Student: The target is a nucleoside-diphosphate kinase from Devosiaceae: MSDLPQFVMTDRDYAILRGIAMARPSGERGYFDLLRHKLVQADIVESDQIDPGVVTMNSQVRYRVGDGRWLEHKLVLGAAREIIGQTVSLRSLYGLALLGMRDEQEFTYDAELGPVTVSSVLYQPEADAEIVDYGRARMWRGQ

The starting antibody Fv, with heavy (HC) and light (LC) chains each numbered sequentially, is: VH: QVQLVQSGAEVKKPGSSVKVSCKASGGTFTDSSMHWVRQAPGQGLEWIGRIDPDDGETNYNQKFKGRATITADKSTSTAYMELSSLRSEDTAVYYCARLLLEDYEYVMYWGQGTLVTVSS VL: QIQLTQSPSSLSASVGDRVTITCSASSSVDFLYWYQQKPGKAPKAWIYYAKYLQSGVPSRFSGSGSGTDYTLTISSLQPEDFATYYCQQLDLEPSTFGGGTKVEIK

Structure prediction before any mutation:
């Protein structure tokens, strides 16, 4: 019986993280240390093979940081590194931490980040049976 | 829309220096490194180096270390590449380029190129 | 540093032909870029991360491969595809390019 991998990602989501690393190879500590950690630890699967309980780009996720309140956010590729409204950005430390986590998983990278806990993936685009086409497919269709 | 606009062609004598500029518009200047690449006539592409415009950190191809200096000015969104001690084999088109992530697609944007001719 | 070897260095083909260009790396690479360049022009982004077509690139182009061996394929060559194609690795600095493959009309 094998252990589950710590993180699971689609090949497309992995390619996004690789590109962020390439764009700024001397990037700041913290975010880029976690990024490199995820790139090493992730198990890569095709979009139609990913478990519906895995956080992917544009997933709606119920999660918390530390012993804080539960949040329900959509993981998006945004310009800001901070949480904005009902979304959390992949460019933020918490958004990066969420990508590739499974439901009921807790992950701690360092003491300053604190544990990030995923309760559930409320919506995963890959699980919606249809792969949204390339141009328009990157837009969120709503719940 | 993302655009990289370079300074004009230069004719230089051996032993002199050249400084090529690359002005970026569209996107955020500090989101990605600016790369410099050259192409001698009829030849392939050769990476010179890059600068991260957020913190000024550079890395150079060892072939050019000591002769190439890459700088950036955040206030004008402009990067510069200076090559000193020019030789005839430095005759090339010099390009700036940067990798940006837009709408979940990576795009390498290139400047139009700057011809530098080194001749006696 | 990682050396990239492209094959062939040039080829002649007819409109409608299937064309395959290879890029072999001296050690494993992951983020591989393909460019198209026409004479007198800057390189043009064509395929990123080995397999994803840039917007506007015709679907007759495809990229594949992993590790050290990568290919660019044109399923049915068109007149506008005559150009030089370069691969580039972005994994390790110094970033390096293949020597190019010039595709000419027969």
């Amino acid at each position: 019986m094998s252990d589950l991998p710590q993180f699971v990602m689609t090949d497309r989501d992995y390619a996004i993280l690789r590109g962020i690393a390439m764009a700024r190879p001397s990037g700041e500590r913290g975010y880029f240390d976690l990024l490199r950690h995820k790139l090493v630890q992730a198990d890569i699967v095709e979009s139609d093979q990913i478990d519906p309980g895995v956080v992917t780009m544009n997933s709606q996720v119920r999660y918390r940081v530390g012993d804080g309140r539960w949040l329900e956010h959509k993981l998006v590729l945004g310009a800001a590194r901070e949480i904005i409204g009902q979304t959390v950005s992949l460019r933020s430390l918490y958004g990066l931490a969420l990508l590739g986590m499974r439901d009921e998983q807790e992950f701690t990278y360092d003491a300053e980040l604190g544990p990030v806990t995923v309760s559930s993936v409320l919506y995963q685009p890959e699980a919606d049976a249809e792969i949204v086409d390339y141009g328009r497919a990157r837009m969120w269709r709503g719940q | 829309q993302v655009q990289l606009v370079q300074s004009g062609a230069e004719v230089k004598k051996p032993g002199s220096s050249v400084k090529v500029s690359c002005k970026a518009s569209g996107g955020t200047f500090t989101d990605s490194s600016m790369h410099w690449v050259r192409q001698a006539p009829g030849q392939g592409l050769e990476w010179i180096g890059r600068i991260d415009p957020d913190d000024g950190e550079t890395n150079y191809n060892q072939k050019f270390k000591g002769r190439a200096t890459i700088t950036a000015d955040k206030s004008t969104s402009t990067a510069y590449m200076e090559l000193s001690s020019l030789r005839s084999e430095d005759t090339a088109v010099y390009y700036c380029a940067r990798l940006l992530l837009e709408d979940y697609e990576y795009v390498m944007y290139w400047g139009q190129g700057t011809l530098v001719t080194v001749s006696s | 540093q990682i050396q990239l070897t492209q094959s062939p260095s040039s080829l002649s083909a007819s409109v409608g032909d299937r064309v395959t260009i290879t890029c072999s790396a001296s050690s494993s690479v992951d983020f591989l870029y393909w460019y198209q360049q026409k004479p007198g022009k800057a390189p043009k982004a064509w395929i990123y991360y080995a397999k994803y077509l840039q917007s506007g690139v015709p679907s007759r182009f495809s990229g594949s491969g992993s590790g050290t061996d990568y290919t660019l394929t044109i399923s049915s060559l068109q007149p506008e595809d005559f150009a030089t194609y370069y691969c580039q690795q972005l994994d390790l600095e110094p970033s390096t390019f293949g020597g190019g493959t010039k595709v000419e009309i027969k």

Tutor: The structures and binding effects are computed, not measured, and may be mistaken.

Student: Does HC Tyr106Val, in CDR-H3, favour binding or disfavour it?

Tutor: It is predicted to favour it strongly, and it is carried forward. The tyrosine lies against target Ile16 and Gly19 and hydrogen-bonds to the backbone of Ile16 and Ile20. Valine gives up those bonds but keeps the packing. Elsewhere, HC Arg50 and Asp52 settle against target Arg24, while HC Tyr104 leaves target Leu77. A compact side chain probably fits this helix face better.

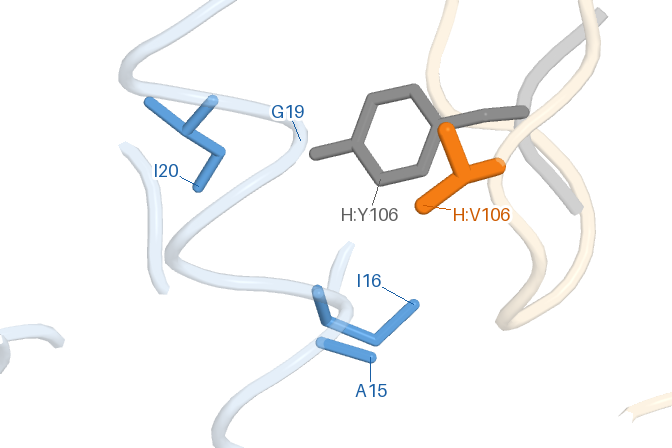
HC Tyr106Val beside target Ile16, Gly19 and Ile20, with the old side chain gray, the new one orange and target residues blue. Only one of the repeated predictions is pictured each time, with dashes for its possible hydrogen bonds; the text counts only contacts that most of the models share.

Student: Is HC Asp54Glu, in CDR-H2, likely to harm binding?

Tutor: No, it is predicted to help, so it joins the best design so far. Aspartate touches Ser26 in a target loop, whereas glutamate rests against Arg24. HC Asp52 and Asp55 gain hydrogen bonds to target Ser26, and HC Arg50 moves from target Arg24 to Pro25. Separating those positively charged arginines may contribute to the gain.

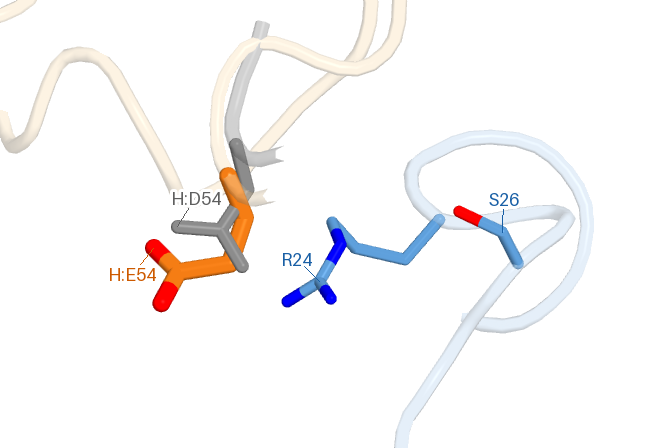
HC Asp54Glu with target Arg24 and Ser26.

Student: Is LC Asp30Glu, in CDR-L1, tolerated without loss of affinity?

Tutor: Yes, with predicted affinity about unchanged, so aspartate stays. Either acid forms a salt bridge with target Arg18 and a hydrogen bond with Tyr14. Glutamate adds some packing on that tyrosine, to no evident benefit.

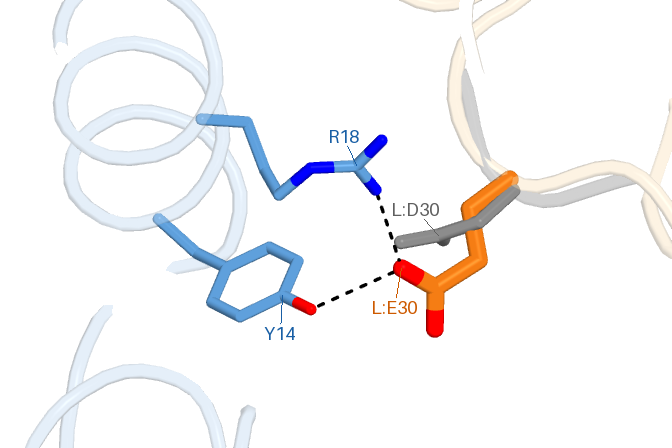
LC Asp30Glu with target Tyr14 and Arg18.

Student: What affinity change is expected for LC Leu90Asp, in CDR-L3?

Tutor: A large predicted decrease, so leucine stays. It makes a hydrophobic contact with target Met22. The variant cannot be placed reliably on the target, leaving its contacts unknown, but a short, charged side chain is plausibly a poor partner for methionine.

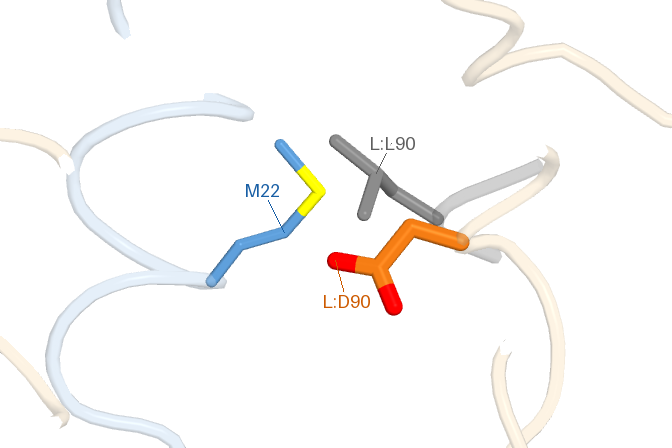
LC Leu90Asp laid onto the earlier design's pose, near target Met22.

Student: How does LC Tyr49Lys, in CDR-L2, affect binding strength?

Tutor: Modelled binding strength falls sharply, and the mutation is dropped. Tyrosine spreads across target Asp11, Tyr14 and Ala15. Lysine might seem a good partner for that aspartate, yet no trustworthy binding arrangement emerges. The helix may need the ring's broad surface more than an opposite charge.

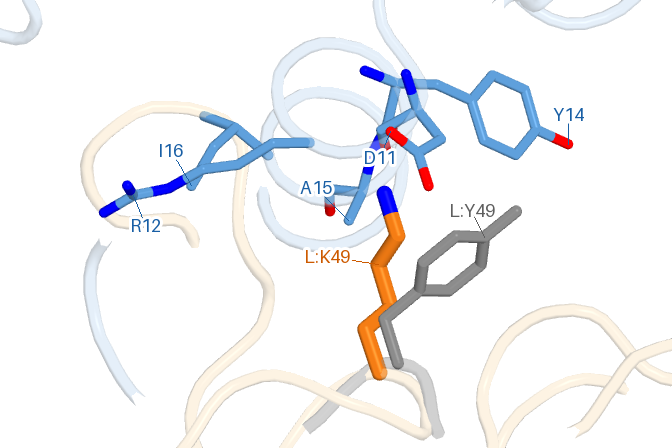
LC Tyr49Lys superimposed on the earlier design's pose, near target Asp11, Tyr14 and Ala15.

Student: Does LC Leu90Phe make a better, worse or equivalent binder?

Tutor: A much worse one in the prediction, so leucine again stays. Phenylalanine still touches target Met22, but HC Tyr104 loses its packing on target Arg12 and hydrogen bond to Asp13, gaining Leu77 instead. HC Val106 also loses target Ile16. Hydrophobicity alone seems insufficient, as the larger ring may disturb how CDR-H3 sits.

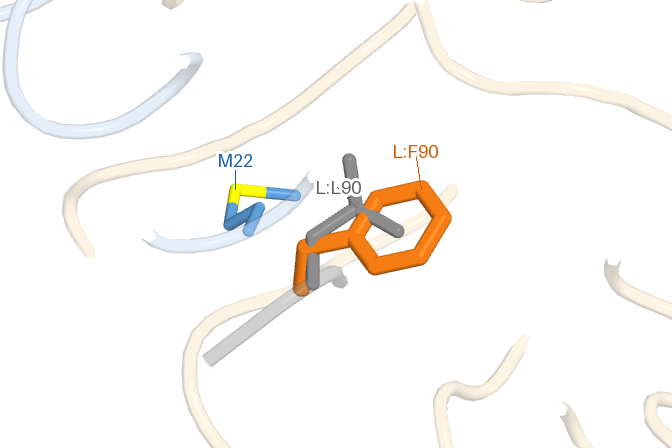
LC Leu90Phe with target Met22.

Student: Does HC Leu101Val, in CDR-H3, favour binding or disfavour it?

Tutor: It favours predicted binding and enters the best design so far. Both residues nestle against target Ile16, Gly19, Ile20 and Leu77, with a backbone hydrogen bond to Arg91. The contacts therefore don't explain the gain, though the shorter valine may fit this hydrophobic patch more comfortably.

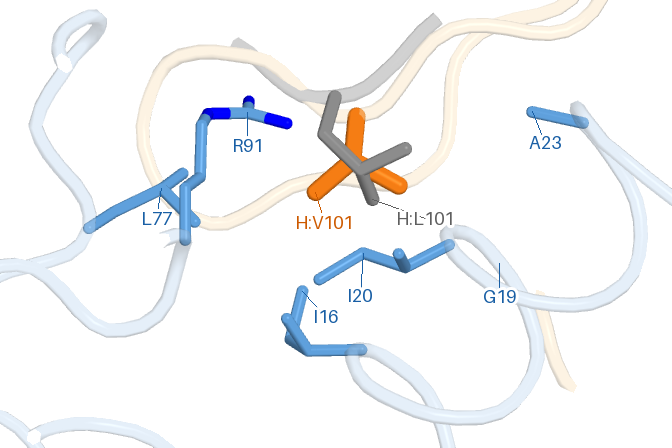
HC Leu101Val with target Ile16, Gly19, Ile20, Leu77 and Arg91.

Student: Is HC Val106Trp likely to be harmful?

Tutor: Yes, it is predicted to be very harmful, and valine is retained. Tryptophan keeps target Gly19, trades Ile16 for Arg18 and hydrogen-bonds to the Ala15 backbone. Despite gains elsewhere in CDR-H3, HC Asp52 loses its salt bridge to target Arg24, and hydrogen bonds to target Ala23 and Ser26 disappear. Together with the original tyrosine, this suggests that large rings fit poorly here.

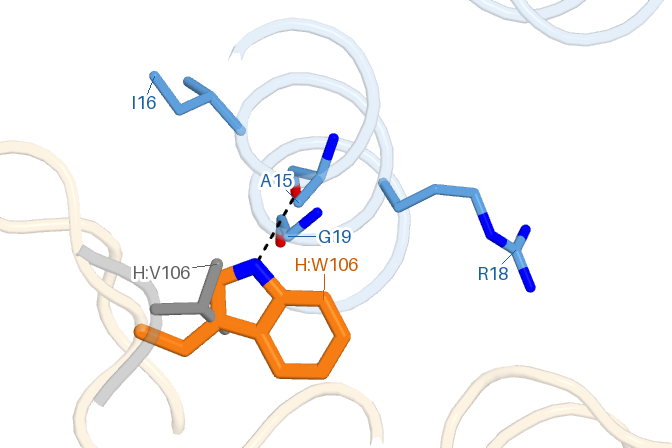
HC Val106Trp with target Ala15, Ile16, Arg18 and Gly19.

Student: Is HC Tyr104Pro, also in CDR-H3, tolerated without loss of affinity?

Tutor: No, computed affinity drops greatly, so tyrosine stays. It lies against target Arg12, Ile16 and Met57, hydrogen-bonds to Asp13 and makes a backbone hydrogen bond to Arg12. Proline only grazes target Arg12 and Ile16. With no aromatic ring, hydroxyl or backbone NH, it probably cannot replace those interactions, and it may also reshape the loop.

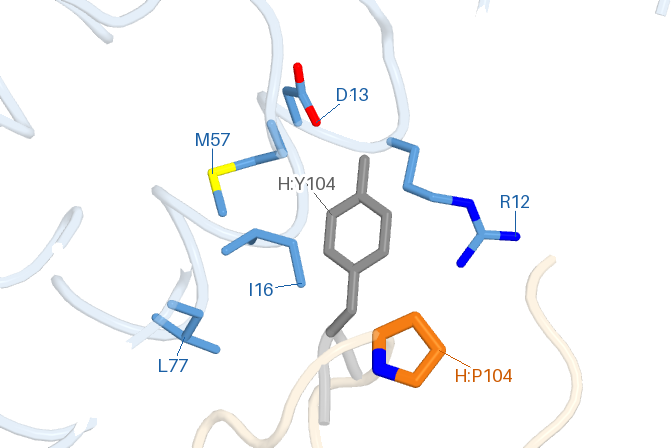
HC Tyr104Pro with target Arg12, Asp13, Ile16 and Met57.

Student: What is the expected affinity change for LC Tyr52Phe, in CDR-L2?

Tutor: None to speak of is predicted, and tyrosine remains. Removing the hydroxyl costs hydrogen bonds to target Asp11 and the Arg12 backbone, but phenylalanine packs against both residues. The ring seems to matter more than those bonds.

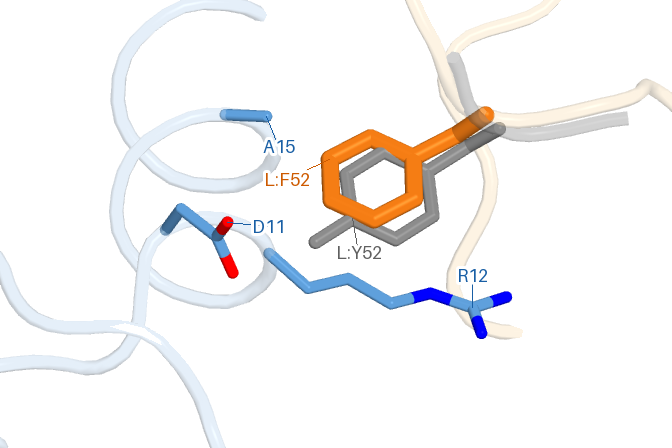
LC Tyr52Phe with target Asp11 and Arg12.

Student: What impact does LC Tyr49Arg have on binding strength?

Tutor: Predicted binding weakens greatly, so the variant is set aside. Of the tyrosine's target partners, Asp11, Tyr14 and Ala15, arginine keeps only Ala15. The binder shifts, with HC Ser32 and Ser33 losing contacts to target Ala23, and HC Val101 leaving target Ile16. As with lysine, a flexible positive side chain appears to be no substitute for the ring.

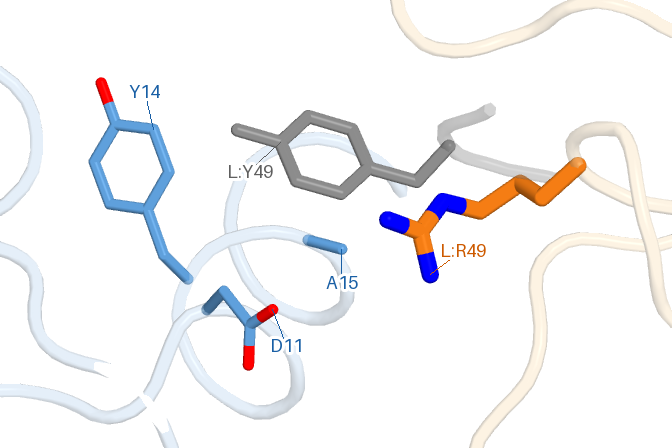
LC Tyr49Arg with target Asp11, Tyr14 and Ala15.

Student: Is HC Val101Tyr better, worse or equivalent?

Tutor: Far worse as modelled, so valine stays. Tyrosine retains target Ile20 and Leu77 and leans on Ala23 and Arg91, but loses Ile16, Gly19 and the backbone hydrogen bond to Arg91. HC Asp31 gains a salt bridge to target Arg91, while HC Asp52 loses its bridge to target Arg24. The ring is probably too large for the space valine fills.

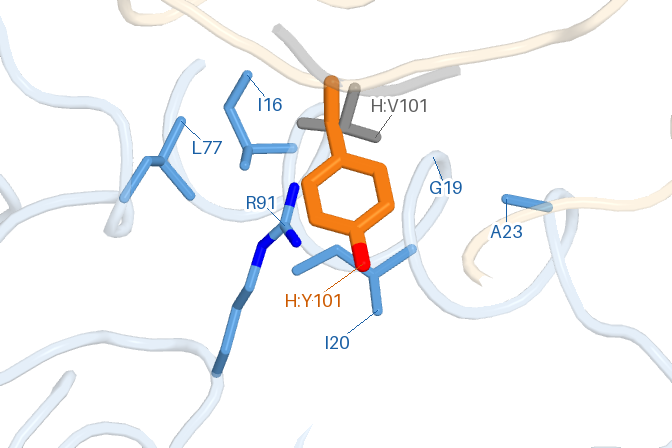
HC Val101Tyr with target Ile16, Ile20, Ala23, Leu77 and Arg91.

Student: Does the framework mutation LC Tyr48Trp favour binding or disfavour it?

Tutor: Neither, the prediction suggests, and tyrosine is kept. Its hydrogen bond to target Arg12 gives way to packing against Arg12, Ala15 and Ile16, while LC Asp30 loses its hydrogen bond to target Tyr14. The gains and losses may cancel.

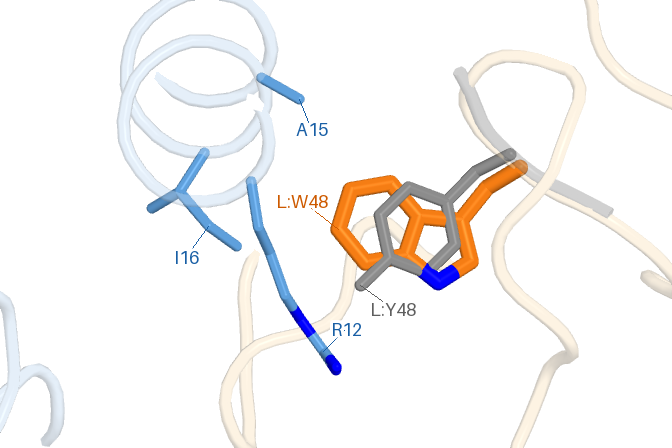
LC Tyr48Trp with target Arg12, Ala15 and Ile16.

Student: Is HC Glu54Tyr likely to harm binding?

Tutor: No, it is expected to be neutral, and glutamate remains. Both side chains rest against target Arg24. HC Ser33 rearranges its contacts around target Ala23, and HC Glu57 loses its hydrogen bond to target Ser26. Negative charge seems unnecessary at HC position 54, where side chains larger than aspartate may simply pack better.

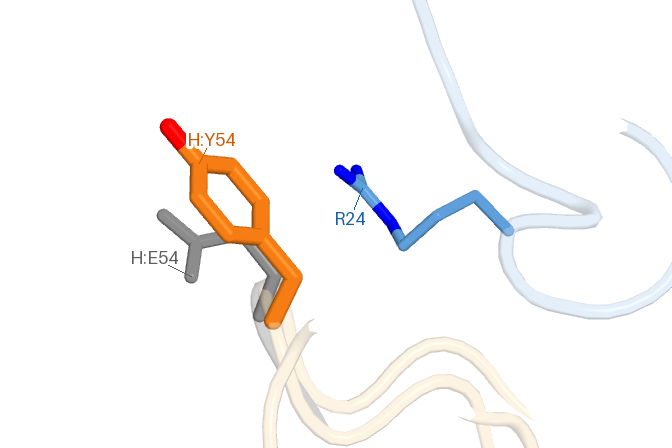
HC Glu54Tyr with target Arg24.

Student: Is HC Arg50Met, in CDR-H2, tolerated without loss of affinity?

Tutor: Yes, modelled affinity is about the same, so arginine stays. Both residues touch target Pro25, although nearby contacts reshuffle much as in the previous variant. That proline contact probably depends on the side chain's nonpolar portion.

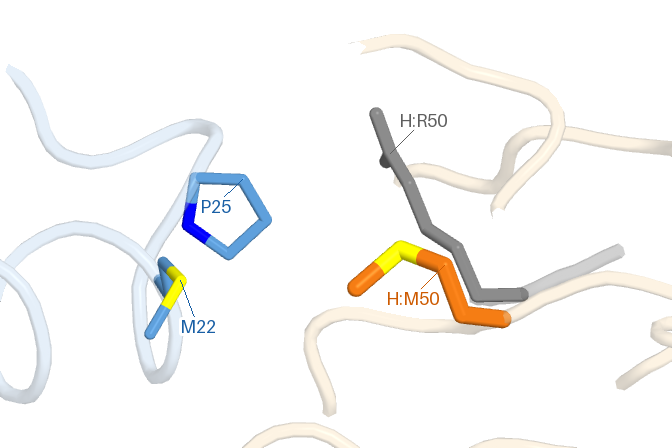
HC Arg50Met with target Met22 and Pro25.

Student: What affinity change is expected for LC Tyr52Asp?

Tutor: A steep predicted decrease, so tyrosine is retained. It hydrogen-bonds to target Asp11 and the Arg12 backbone and lies against Arg12, whereas the variant's placement is too uncertain to assign contacts. Aspartate removes the ring that phenylalanine preserves, and it may also repel target Asp11.

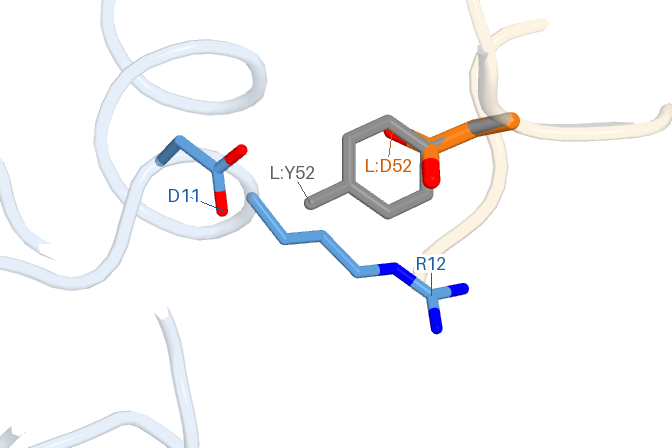
LC Tyr52Asp overlaid on the earlier design's pose, near target Asp11 and Arg12.

Student: Which design is best overall?

Tutor: HC Asp54Glu + Leu101Val + Tyr106Val, with LC unchanged. It is predicted to bind far better than the starting design, through a confidently modelled interface. Its sequence is: VH: QVQLVQSGAEVKKPGSSVKVSCKASGGTFTDSSMHWVRQAPGQGLEWIGRIDPEDGETNYNQKFKGRATITADKSTSTAYMELSSLRSEDTAVYYCARLLVEDYEVVMYWGQGTLVTVSS VL: QIQLTQSPSSLSASVGDRVTITCSASSSVDFLYWYQQKPGKAPKAWIYYAKYLQSGVPSRFSGSGSGTDYTLTISSLQPEDFATYYCQQLDLEPSTFGGGTKVEIK

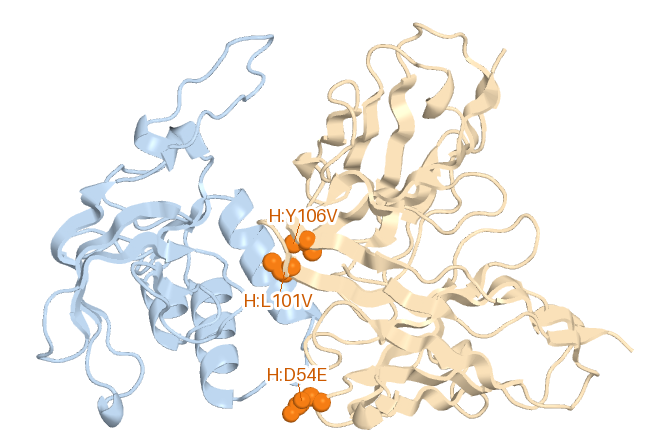
The final complex, with the target pale blue, the binder pale orange and side chains that differ from the start as orange spheres.

Student: What does this target want from a binder?

Tutor: The predictions favour compact hydrophobic side chains along the target helix: valines at HC 101 and 106 against target Ile16 and Gly19, and leucine at LC 90 against target Met22. They favour aromatic rings at HC 104, LC 49 and LC 52, around target Asp11 to Ile16, though the hydroxyl at LC 52 appears dispensable.

Around that core, the modelled interface pairs LC Asp30 and Asp91 with target Arg18, LC Lys51 with target Asp11 and Glu46, and HC Asp52 with target Arg24. Glutamate or tyrosine suits HC 54, and there is some latitude at HC 50, LC 30 and LC 48.

The predictions disfavour bulky rings at HC 101, HC 106 and LC 90, aspartate at LC 52 or 90, lysine or arginine at LC 49, and proline at HC 104.